Designing a minibinder against U-scoloptoxin(16)-Er1a

The target, U-scoloptoxin(16)-Er1a from Ethmostigmus rubripes, has the sequence: AEGVKKAGQHKDAELCLGSDGLGHRLDEFWYNDDMCQRFLCFKDDEGIMYEQIANCPIAIAEGDCTLKPGTKGHYPDCCPAVECPPEDQKKRKFKRKCFLVNILTTLLTKLVKNLKKNQQ

The starting binder, 64 residues long, has the sequence: MSFRRLEDIIAREIRKEDSEYDDIGVSFHREGNNLYVYVYLVRRDRNGRVRVYTVEVVRIRRLN

Predicted structure:
């Protein structure tokens, strides 16, 4: 409610200007389901803002592996997935806990610190 | 340099979460205010031939 008072764009809330041209709250995901993308703005401890943009993997499946379409919904469910016979049964036991973007989100502080070194 | 260390860290974290891949490659590309993180994952059959090849990309864009 408090962010509504300011003229126009609700500037009271700390927002990032997303690549879609819109203001978004920090630390909240938003999605482009047509492109199957996920976005996150975050701020480091020095006040610098960043936008993380996650895309579906590009995959090539050979032999008896197939590329199946994603389901309707948000990233990553909308991403195509590779399915392989007999090895897929074992893969269900190894079910991937997260996509790359989740690993990178966990490492955000380290990634941005290396980016900020400004070593040209 | 620091990017090489980050590549190794990311590869180790991927291998912890998903050990089914035979080859994992990580590279960075910096362009202006953008950092692109590429991850290449390869799964091979018993004869060493590529069965699955994926490239995943995350972009981190500095805003201010």

The site has two parts. The binder's third strand runs along target residues Gly47 to Glu62, pairing through backbone hydrogen bonds, while its helix rests against a hydrophobic target helix bearing Leu104, Leu107 and Leu111. All structures, and all verdicts on binding, are computed rather than measured. Each step edits the parent, the best design so far, and only an improvement replaces it.

Asp18Trp with Val37Ile yields a binder predicted to grip the target about as firmly as the parent. Asp18 only grazes target Arg96, as Val37 does target Leu104. The pose shifts, and neither replacement finds a lasting partner for its added hydrophobic surface.

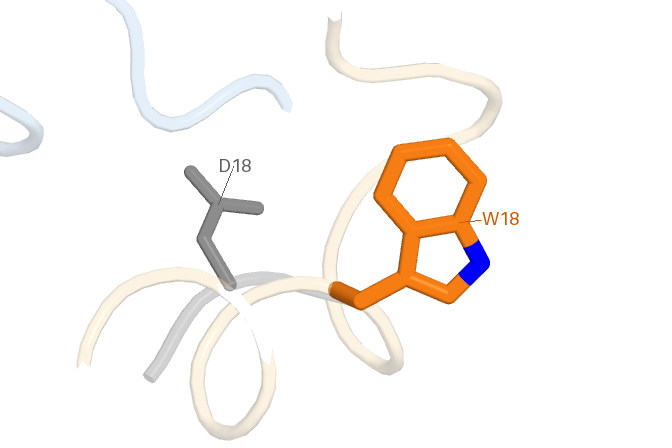
Asp18Trp, with the old binder laid onto the new pose, shows the old side chain in gray and the new in orange; target residues, blue in close-ups, are here too distant to draw. Only one of the repeated predictions is pictured each time, with dashes for its possible hydrogen bonds; some don't hold up in repeat predictions, and the text doesn't count them.

Asp18Phe, Gly25Ser and Arg51Ile together improve predicted affinity and are carried forward. Phe18 reaches target Phe99 and Leu100, nonpolar partners suited to an aromatic ring. Ile51 gives up arginine's salt bridge to target Asp64 but keeps the backbone bond to target Glu62 and the packing on target Cys65. Position 25 has no stable contact either way. The gain cannot be assigned to any one edit.

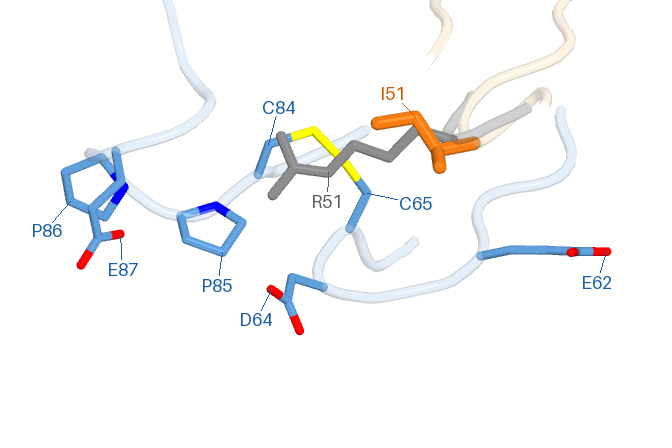
Arg51Ile beside target Glu62, Asp64, Cys65, Pro85 and Glu87.

In this model, Glu17Asn, Tyr53Val and Val58Ile appear to leave binding no better or worse. Asn17, on the helix, exchanges target Phe99 for a hydrogen bond with target Lys95. On the third strand, Val53 keeps its backbone pairing, and position 58 moves from target Gln52 to target Ala54, Leu104 and Leu108, without net benefit.

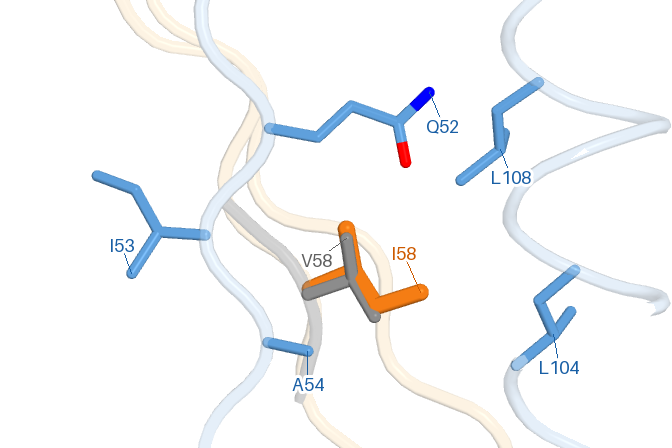
Val58Ile among target Gln52, Ala54, Leu104 and Leu108.

Tyr53Trp alone gives a binder expected to hold about as firmly as the parent. The larger ring adds packing on target Ile60, but the backbone bond to that residue, shared by tyrosine, valine and tryptophan, seems the more important feature.

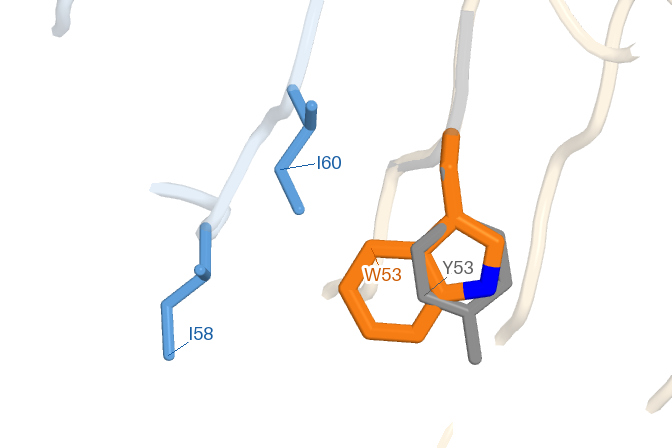
Tyr53Trp beside target Ile58 and Ile60.

With Ile10Val, predicted affinity declines from the parent's. This helix position touches target Leu107 and Leu111 before and after. Valine is shorter by a methylene group and may fill the space between these leucines less snugly.

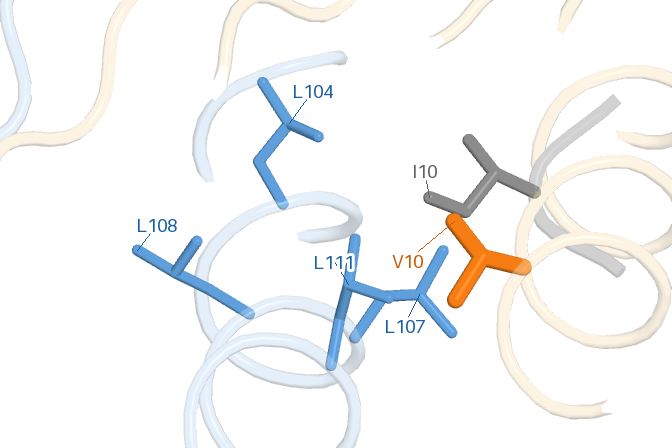
Ile10Val facing target Leu104, Leu107, Leu108 and Leu111.

Thr54Glu with Val58Ile appears to leave modelled binding unchanged. Thr54 lies against target Pro57 and Ala59, whereas glutamate touches target Ala59 and Val82 and forms a salt bridge with target Lys97. Ile58 again reaches the target's leucines. The new charge pair may only repay the cost of shedding water.

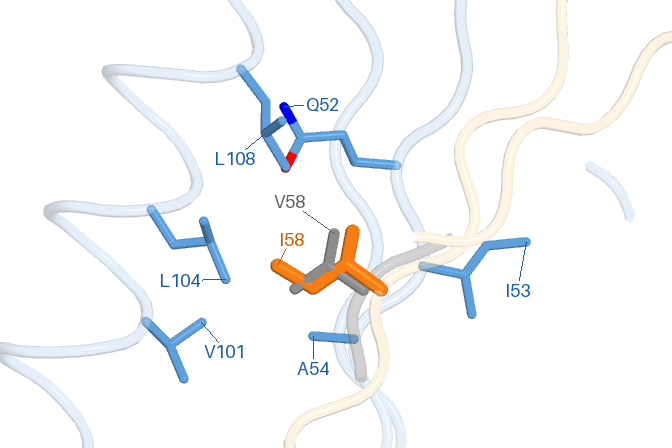
Val58Ile with target Gln52, Ala54, Val101, Leu104 and Leu108.

Val52Ala with Val57Asn yields a slightly firmer predicted grip, and this design becomes the parent. Val57 scarcely meets the target, whereas Asn57 pairs backbones with target Asn55 and makes further hydrogen bonds to it and to the backbone of target Cys56. Ala52 largely surrenders valine's packing on target Cys65 and Val82. An amide plausibly suits the polar groups of the target's loop, though the step does not separate the edits.

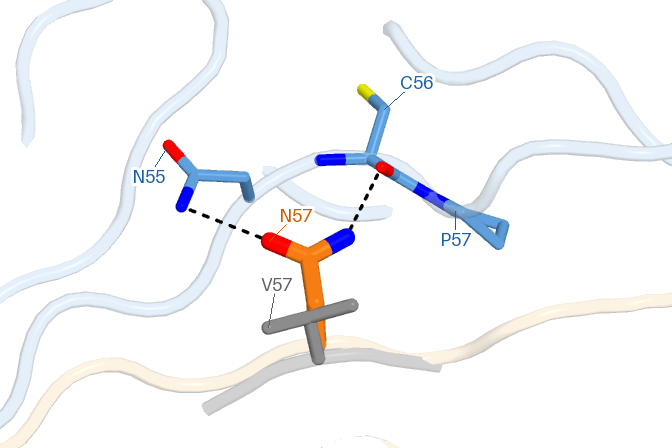
Val57Asn beside target Asn55, Cys56 and Pro57.

Leu6Asp brings a decline in predicted affinity. Leucine, on the binder's helix, lies against target Leu111 and Leu115, and aspartate retains only the former. A likely cost is the placement of a carboxylate against a nonpolar surface.

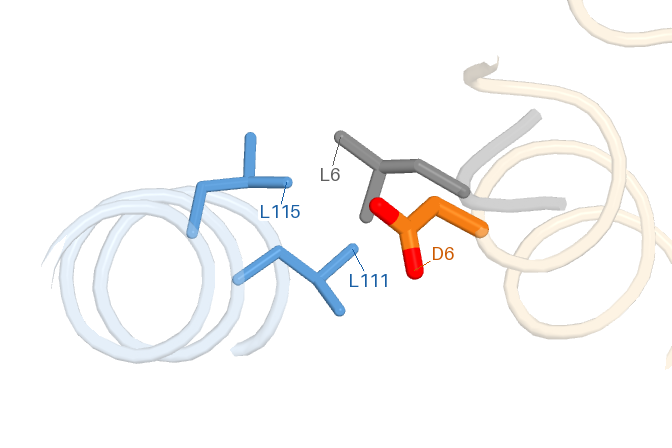
Leu6Asp facing target Leu111 and Leu115.

In this model, Thr54Met leaves the binder no better or worse at binding. The longer side chain trades target Pro57 for target Ala59 and Val82, apparently an even exchange.

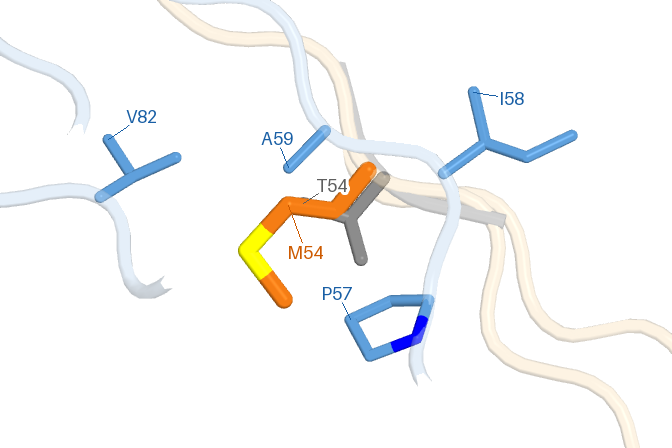
Thr54Met near target Pro57, Ile58, Ala59 and Val82.

Leu6Ala yields a binder predicted to grip slightly more firmly, and the edit is kept. Alanine only brushes target Leu111 and Leu115, on which leucine rests, while binder Met1 gains contacts with target Leu111 and Asn114. The small residue may let the binder's N-terminus settle closer. This also suggests that aspartate's penalty comes from its charge more than from lost bulk.

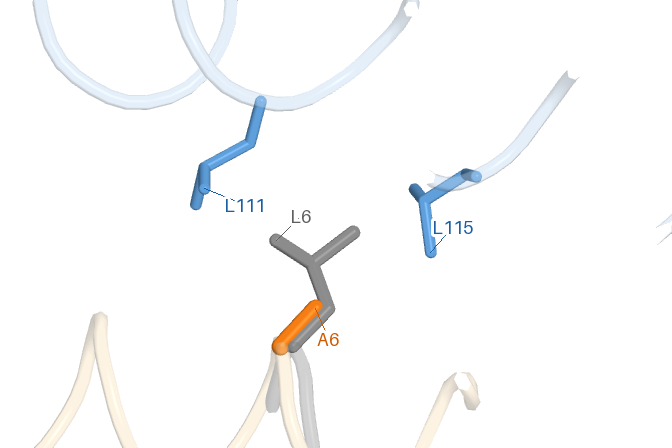
Leu6Ala opposite target Leu111 and Leu115.

For Phe18Asp, Ile51Val and Asn57Ser, predicted affinity shows no real departure from the parent. Asp18 replaces packing on target Leu100 and Ile103 with a salt bridge to target Arg96. Val51 keeps isoleucine's contacts, and Ser57 loses asparagine's hydrogen bonds. Either the changes offset one another, or Phe18 and Asn57 matter less than their contacts imply.

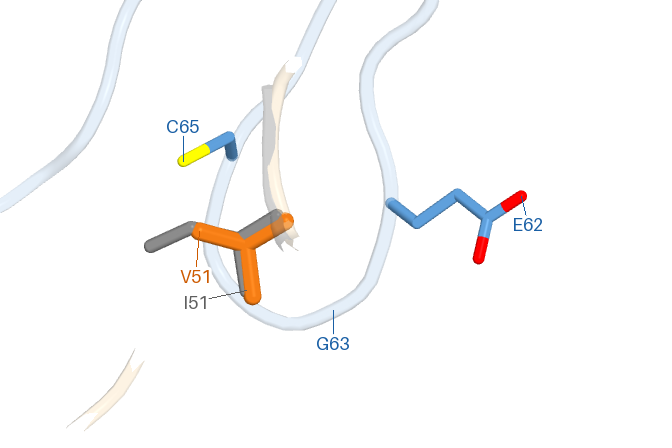
Ile51Val beside target Glu62, Gly63 and Cys65.

Val55Gln with Leu63Phe appears neither to help nor to harm modelled binding. Gln55 preserves the backbone bond to target Ile58 and adds packing there. Near the binder's C-terminus, Phe63 keeps leucine's partners and extends to target Leu17 and Cys41. Leucine may already cover this patch adequately.

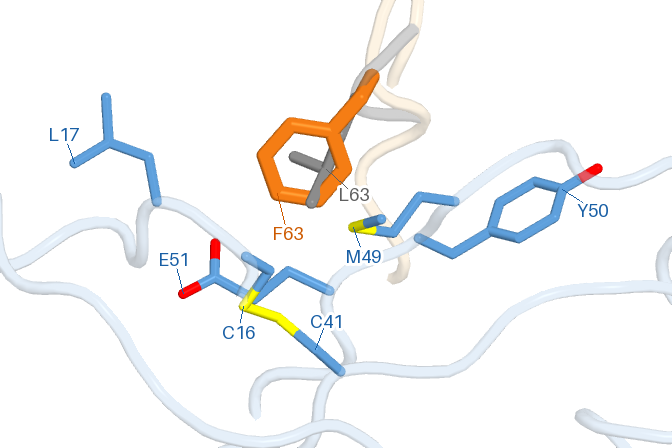
Leu63Phe among target Cys16, Leu17, Cys41, Met49, Tyr50 and Glu51.

Val58Phe with Leu63Phe gives a binder expected to grip much as the parent does. Phe58 adds target Gln52 to valine's contacts with target Ala54, Leu104 and Leu108, and Phe63 repeats its wider reach. Both sites seem to accommodate a ring without rewarding it.

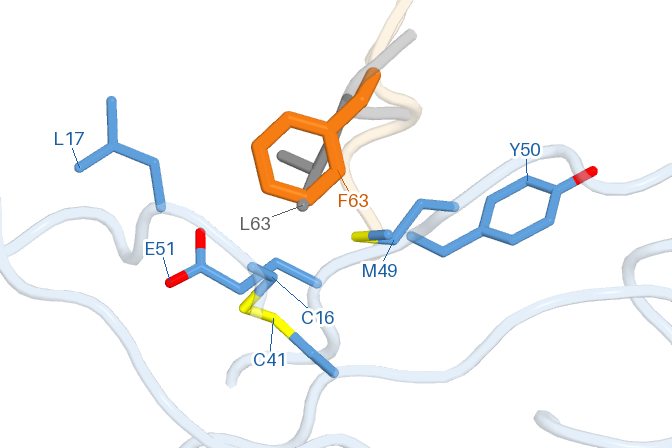
Leu63Phe with target Cys16, Leu17, Cys41 and Met49 to Glu51.

Arg43Val, Ala52Phe and Arg59Asn together lower predicted affinity. Position 43, on the second strand, moves from target Cys84 to target Arg92 and Phe94. Phe52 gains packing on target Ala61, Val82, Cys84 and Phe94, while Asn59 keeps its backbone bond to target Ile53 but loses arginine's packing there. That loss, or crowding by the new ring, could be responsible, but no edit is isolated.

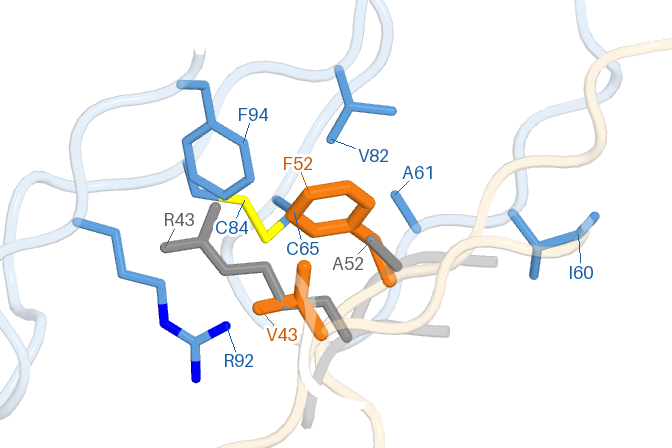
Ala52Phe and Arg43Val near target Ala61, Val82, Cys84, Arg92 and Phe94.

In this model, Phe3Ile makes no evident difference to binding. Phenylalanine, early in the helix, leans on target Leu115, which isoleucine hardly reaches, so that contact appears dispensable.

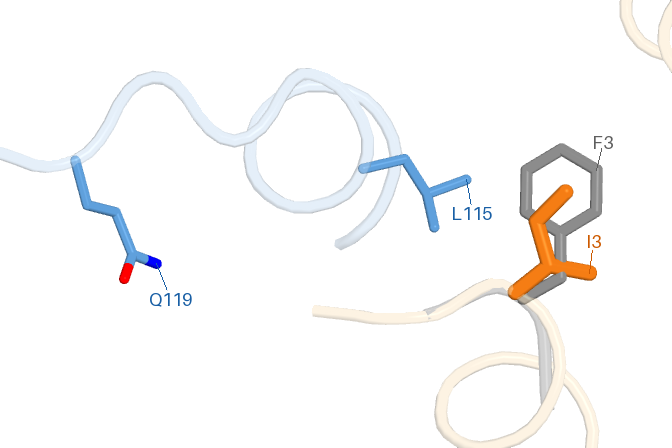
Phe3Ile near target Leu115 and Gln119.

Phe3Leu, Glu56Tyr and Val58Ile yield a predicted grip about as firm as the parent's. Leu3 and Ile58 keep their predecessors' partners. Tyr56 stays on target Pro57 and also reaches target Leu100 and Val101, and the contacts do not explain why this brings no gain.

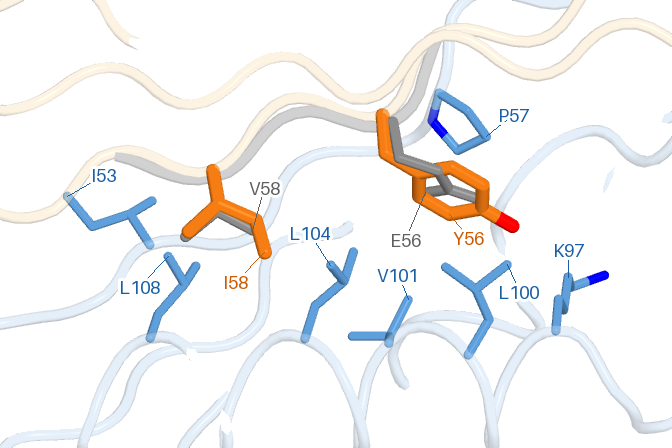
Val58Ile and Glu56Tyr with target Pro57, Leu100, Val101, Leu104 and Leu108.

With Phe18Pro and Thr54Ile, computed affinity stays level with the parent's. Loop position 18 leaves target Leu100 and Ile103 for target Lys93, while Ile54 holds target Pro57 and adds target Ala59 and Val82. Better strand packing may offset the lost ring, or both positions may simply be tolerant.

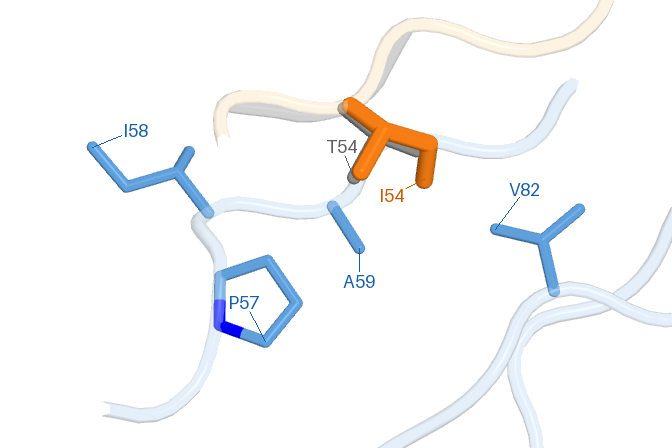
Thr54Ile beside target Pro57, Ile58, Ala59 and Val82.

The best design carries Leu6Ala, Asp18Phe, Gly25Ser, Arg51Ile, Val52Ala and Val57Asn. It is predicted to bind far better than the starting binder, through a confidently modelled interface, and its sequence is: MSFRRAEDIIAREIRKEFSEYDDISVSFHREGNNLYVYVYLVRRDRNGRVIAYTVENVRIRRLN

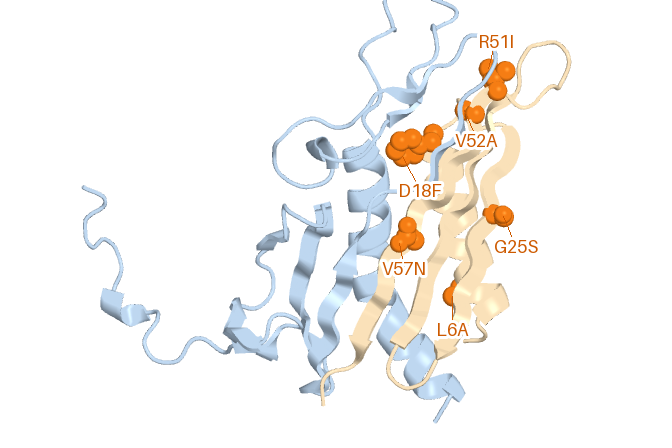
The final complex, with the target in pale blue, the binder in pale orange and side chains that differ from the start as orange spheres.

The predictions favor a binder that pairs an extended strand with the target while covering the leucine face of the target's helix. Binder positions 51, 53, 55, 57, 59, 61 and 63 carry the backbone pairing, and several accept varied side chains. The preferred combination has an aliphatic residue at 51, a small one at 52, asparagine at 57 and phenylalanine in the loop at 18, although none of these is tested alone. It retains Arg59 against target Ile53, Arg61 in a salt bridge with target Glu51, and hydrophobic residues at 58 and 63, where extra bulk brings no predicted gain.

On the binder's helix, the predictions favor isoleucine at 10 and, slightly, alanine at 6. They argue against shortening Ile10, against placing a negative charge at position 6 beside the target's leucines, and against combining Arg43Val, Ala52Phe and Arg59Asn.